# Side-chain replacements in an antibody against a nitrite reductase subunit

The target was the nitrite reductase small subunit from Corynebacterium.

Target sequence: MTVTTATRTFTVCRAEELEENLGAGVLLPDGTQIALFRVPTGEPDRAGRMPDSTVFAVSNIDPYSGAAVISRGIVGEVDGEPTVASPLLKQRFSLSDGHSLEDADHRLAVYPVETSGGRILVRC

Starting antibody Fv, numbered sequentially along each chain: VH: EVQLVQSGAEVKKPGASVKVSCKASGYTITQHALHWVRQAPGQGLEWIGGILPGLGETYYRRKFQGRVTMTADTSTSTVYMELSSLRSEDTAVYYCAREAGFNTGSESAIGYWGQGTLVTVSS VL: DVQVTQSPSSLSASVGDRVTITCRSSQSILDDDGYNLLSWYLHKPGKAPQLLIYDASNRASGVPDRFSGSGSGTDFTLTISSLQPEDFATYYCLQDYDEIFTFGQGTKVEIK

All structures here were computed, and the binding outcomes drawn from them are predictions, not measurements.

## Trial 1: Light-chain F101W

Introducing light-chain F101W raised predicted binding to the target. Neither phenylalanine nor tryptophan made steady contact with the target from this CDR-L3 position, so direct contacts did not explain the gain. The larger ring may have improved packing within the antibody. This variant became the running best.

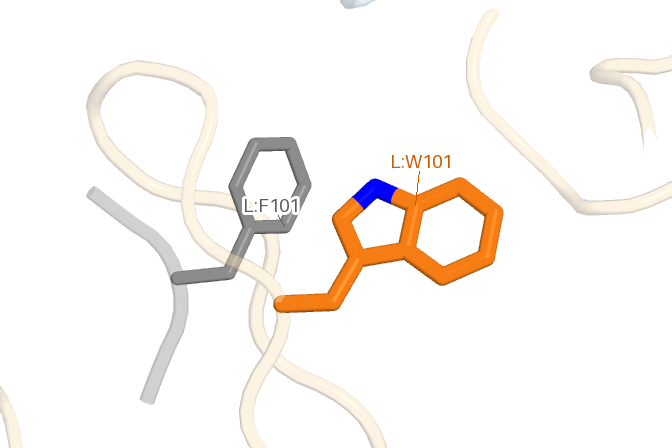
Light-chain F101W, with the old side chain gray and the new one orange; target residues, blue in these close-ups, are too distant to appear here. Only one of the repeated predictions is pictured each time, with dashes for its possible hydrogen bonds; the text goes by what most predictions agree on, which may be fewer bonds.

## Trial 2: Heavy-chain I29L

The binder bearing heavy-chain I29L was predicted to engage the target about as tightly as the running best did. Both of these similar hydrophobic residues only grazed the target's E114 from CDR-H1, leaving little to change at the interface. Isoleucine stayed.

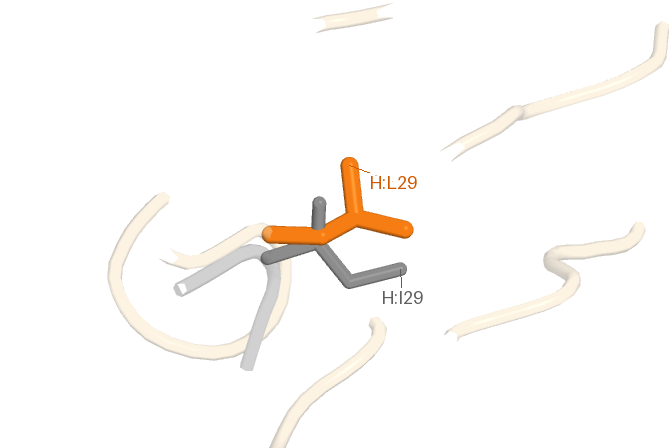
Heavy-chain I29L, with no target residue near enough to draw.

## Trial 3: Heavy-chain L55Y

What was modeled in this case was heavy-chain L55Y, and it appeared to impair binding severely. The CDR-H2 leucine had nestled against the target's P112, V113, E114 and L121, while its backbone hydrogen-bonded to E114 and R123. The tyrosine variant could not be placed reliably, so its contacts were unknown. A plausible reading is that the ring was too bulky for this patch. Leucine was kept.

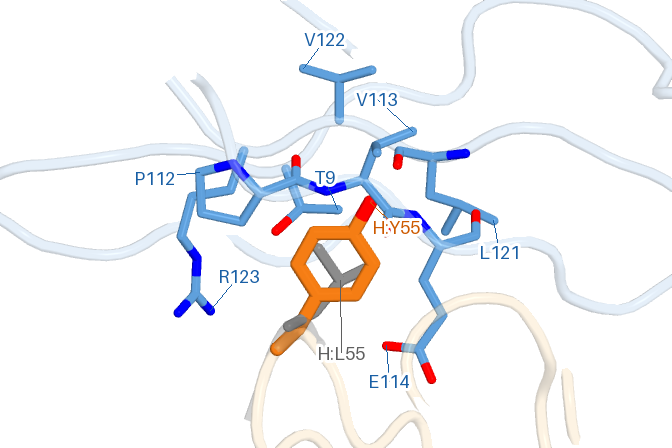
Heavy-chain L55Y laid onto the earlier design's pose, among target residues including P112, V113, E114 and L121.

## Trial 4: Heavy-chain H32F

In the presence of heavy-chain H32F, predicted binding appeared essentially unaffected. The CDR-H1 histidine had rested against the target's T115, and phenylalanine reached D52 as well. Elsewhere, gains included a hydrogen bond from heavy-chain N103 to target R38, while light-chain D33 lost its salt bridge to target R119. The changes may have offset one another, and the replacement was set aside.

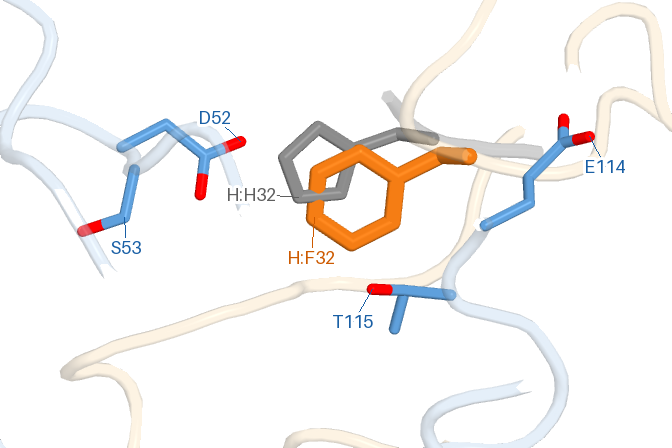
Heavy-chain H32F beside target D52, S53, E114 and T115.

## Trial 5: Light-chain D33N

When it came to light-chain D33N, predicted binding got worse. The CDR-L1 aspartate had formed a salt bridge with the target's R119, whereas the neutral asparagine held no lasting contact. Light-chain D31 also lost its bridge to that arginine. Less negative charge near a basic patch was a likely cause, despite new contacts from heavy-chain F102 and N103. Aspartate remained.

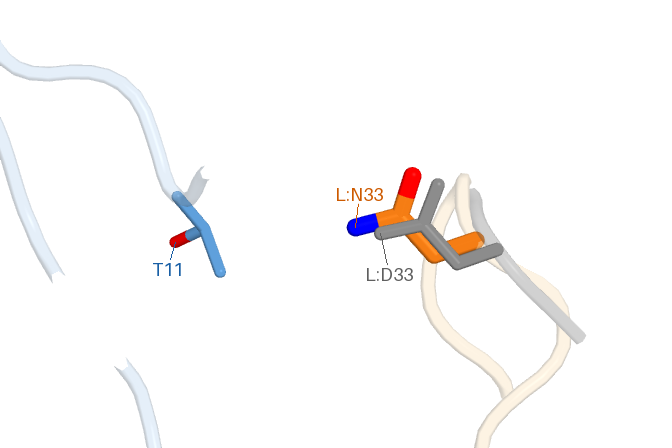
Light-chain D33N near target T11, with the old binder laid onto the new pose.

## Trial 6: Heavy-chain G54Y/G111I

What heavy-chain G54Y/G111I did, basically, was reduce predicted binding sharply. In CDR-H2, tyrosine kept glycine's backbone hydrogen bond to target E114 and added packing against P112, but neighboring heavy-chain L55 lost touch with target V113. Position 111, in CDR-H3, had no steady target contact before or after.

Glycine permits backbone shapes that other residues resist, so either replacement could have strained its loop. Their effects could not be separated, and both were dropped.

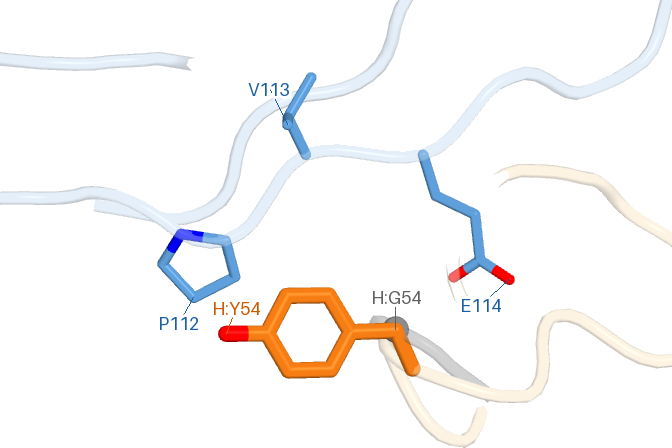
Heavy-chain G54Y beside target P112, V113 and E114.

## Trial 7: Light-chain D96N

Introducing light-chain D96N strengthened binding in the model. The CDR-L3 aspartate had made no stable contact, while asparagine formed a hydrogen bond through its backbone to target R119. Heavy-chain E99 gained a hydrogen bond to the backbone of target G118, and heavy-chain N103 gained bonds to target E20 and R38.

Removing the charge may have let the loops settle more favorably. Light-chain D31 and D33 both lost their salt bridges to target R119, suggesting that those particular pairings were dispensable. The replacement joined light-chain F101W in the running best.

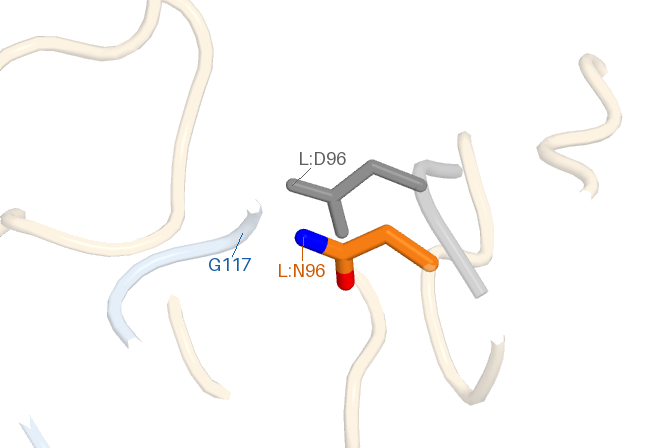
Light-chain D96N near target G117.

## Trial 8: Heavy-chain L52W/E99Y

The binder bearing heavy-chain L52W/E99Y was predicted to hold the target far less tightly than the running best did. In CDR-H2, leucine had lain against target E114 and S116; tryptophan kept the first contact and hydrogen-bonded to the serine. In CDR-H3, tyrosine leaned on target S116 and G117 but lacked glutamate's hydrogen bonds to the backbone of G117 and G118.

Heavy-chain A33 also lost its backbone pairing with target T115. The larger rings may have pried the antibody off this strand, though neither could be blamed alone. The pair was discarded.

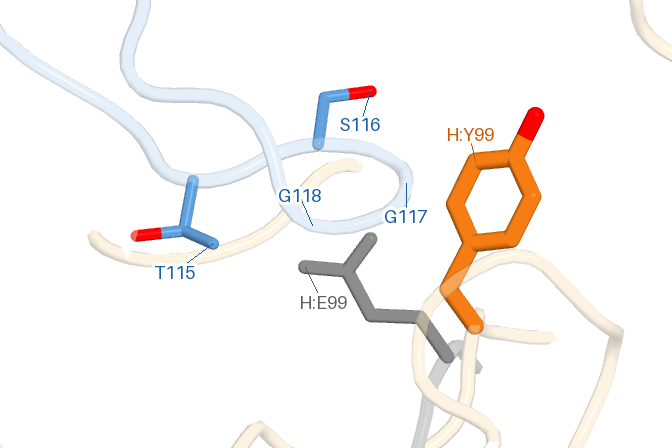
Heavy-chain E99Y beside target T115, S116, G117 and G118.

## Trial 9: Heavy-chain Y27L/E57D

The pair modeled here was heavy-chain Y27L/E57D, and it appeared to enhance binding. The CDR-H1 tyrosine had only brushed target D52, and leucine made no steady contact. In CDR-H2, aspartate preserved glutamate's hydrogen bond to target T9 and salt bridge with R123. Among other shifts, heavy-chain F102 gained packing against target T115 and a backbone hydrogen bond to D52.

A shorter acid may hold the same partners with less flexibility to lose, but neither replacement was tested alone. Both were carried into the running best.

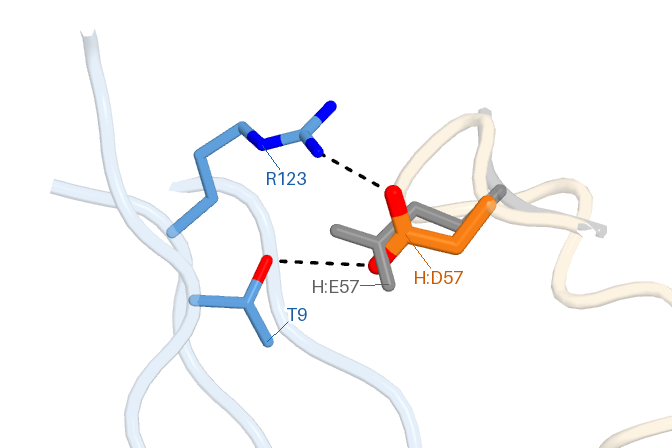
Heavy-chain E57D with target T9 and R123.

## Trial 10: Heavy-chain H32V/L55N

With heavy-chain H32V/L55N present, predicted binding appeared greatly diminished. Histidine had been only lightly touching target D52, E114 and T115, while leucine covered the patch around target P112 and L121. The variant had no dependable modeled position, so new contacts could not be assigned. Polar asparagine might suit that partly hydrophobic patch poorly, but valine could also have contributed. Neither was kept.

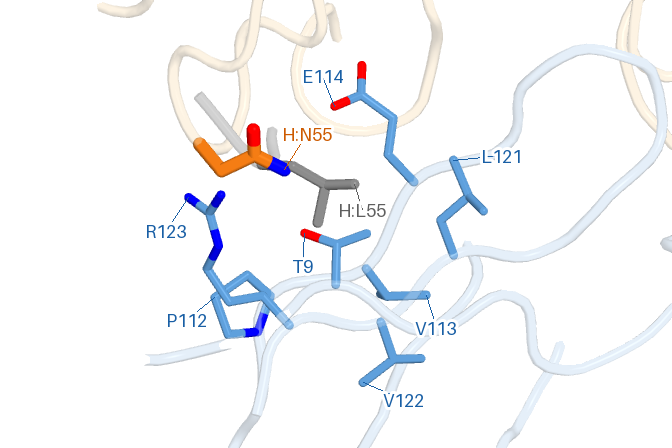
Heavy-chain L55N laid onto the earlier design's pose, with target residues including P112, E114, L121 and R123.

## Trial 11: Light-chain L37E

As for light-chain L37E, predicted binding stayed about where it was. The CDR-L1 leucine had skimmed target R14 and R119, and glutamate formed a salt bridge with R14. Charged groups must shed some water to pair up, a cost that may have canceled the benefit. The running best was unchanged.

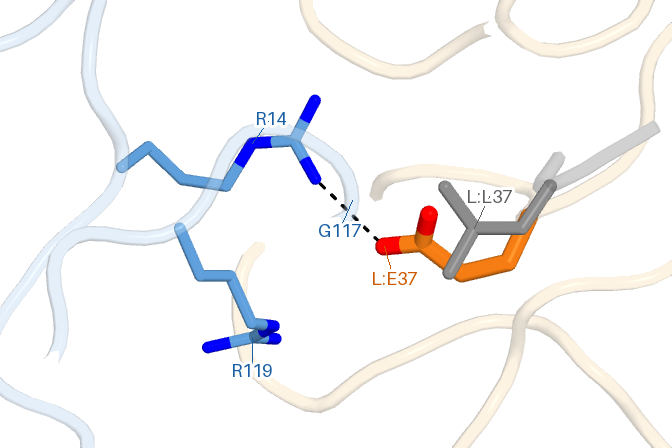
Light-chain L37E near target R14, G117 and R119.

## Trial 12: Heavy-chain L55I/light-chain D31Q

What heavy-chain L55I/light-chain D31Q did, in effect, was leave predicted binding as it was. Isoleucine preserved leucine's packing and backbone hydrogen bonds and also pressed against target R123. In CDR-L1, glutamine gave up aspartate's salt bridges to target R14 and R119, retaining only a glancing contact with R119.

Both replacements may have been tolerated, or a gain from one may have hidden a loss from the other. They were not carried forward.

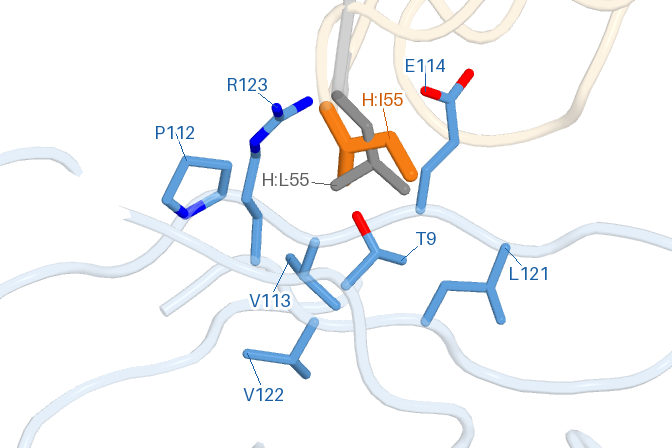
Heavy-chain L55I among target residues including P112, V113, E114, L121 and R123.

## Trial 13: Heavy-chain R98I

Introducing heavy-chain R98I lowered predicted binding. The CDR-H3 arginine had made only marginal contact with target D52, and isoleucine made none that lasted. Hydrogen bonds also disappeared from heavy-chain D57, E99 and F102 to target T9, S116 and D52, respectively. Arginine may have supported the loop's shape or supplied useful positive charge near the target's aspartate. It stayed in place.

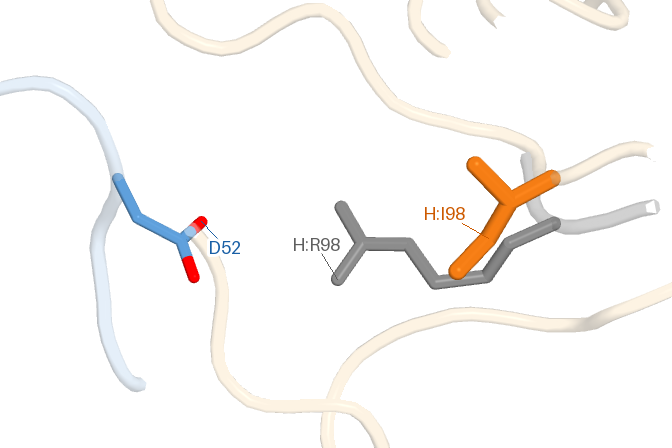
Heavy-chain R98I near target D52.

## Trial 14: Heavy-chain L52S

The binder bearing heavy-chain L52S was predicted to engage the target far less tightly than the running best did. Serine traded leucine's packing against target E114 for a hydrogen bond. Meanwhile, heavy-chain G54 lost its backbone bond to that glutamate, and heavy-chain A33 lost both its backbone pairing with target T115 and its packing against S116. Leucine's moderate bulk probably helped keep these neighbors aligned, and it was retained.

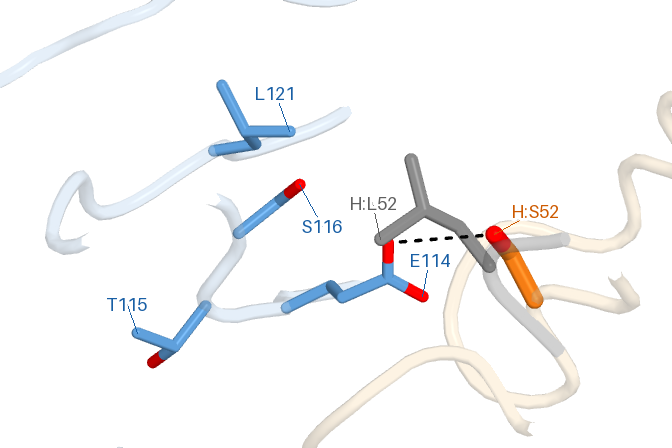
Heavy-chain L52S beside target E114, T115, S116 and L121.

## The resulting design

The overall best came from trial 9 and combined heavy-chain Y27L/E57D with light-chain F101W/D96N. It was predicted to bind far better than the starting antibody, with a confidently modeled interface.

Final sequence: VH: EVQLVQSGAEVKKPGASVKVSCKASGLTITQHALHWVRQAPGQGLEWIGGILPGLGDTYYRRKFQGRVTMTADTSTSTVYMELSSLRSEDTAVYYCAREAGFNTGSESAIGYWGQGTLVTVSS VL: DVQVTQSPSSLSASVGDRVTITCRSSQSILDDDGYNLLSWYLHKPGKAPQLLIYDASNRASGVPDRFSGSGSGTDFTLTISSLQPEDFATYYCLQNYDEIWTFGQGTKVEIK

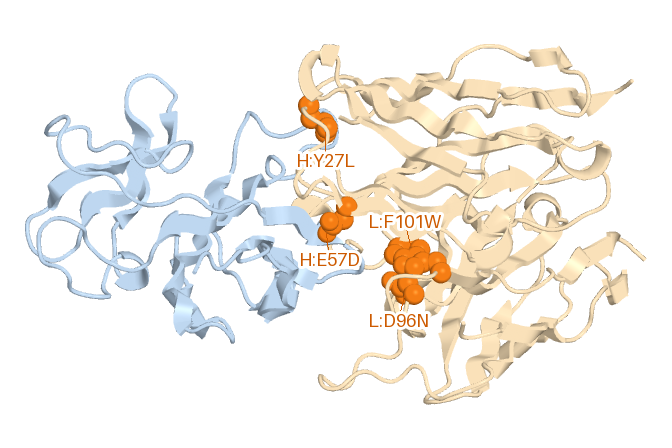
The whole final complex, with the target pale blue, the binder pale orange and the side chains that differ from the start as orange spheres.

## What this target wants from a binder

The predictions favored a close fit along the target's V113 to S116 strand. Heavy-chain Q31 and A33 paired backbone to backbone with target T115, and heavy-chain G54 and L55 offered backbone hydrogen bonds to target E114. Medium-sized aliphatic side chains suited this region: leucine at heavy-chain 52, and leucine or perhaps isoleucine at heavy-chain 55. Nearby, heavy-chain E99 supplied hydrogen bonds to target S116 and G117, and aromatic heavy-chain F102 covered a surface including target A15, V55 and I120.

Around that core, the favored design matched charges, with an acid at heavy-chain 57 facing target R123, arginine at heavy-chain 98 near target D52, and acidic light-chain D31, D33 and D55 around the target's R14 and R119. The predictions also preferred tryptophan at light-chain 101 and neutral asparagine at light-chain 96, despite little direct contact.

The models argued against tyrosine at heavy-chain 55, serine at heavy-chain 52, isoleucine at heavy-chain 98 and asparagine at light-chain 33. They also disfavored heavy-chain G54Y/G111I, L52W/E99Y and H32V/L55N, each judged only as a pair. An added contact did not reliably improve predicted binding, and both variants that were seen to lose the backbone pairing between heavy-chain A33 and target T115 fared far worse.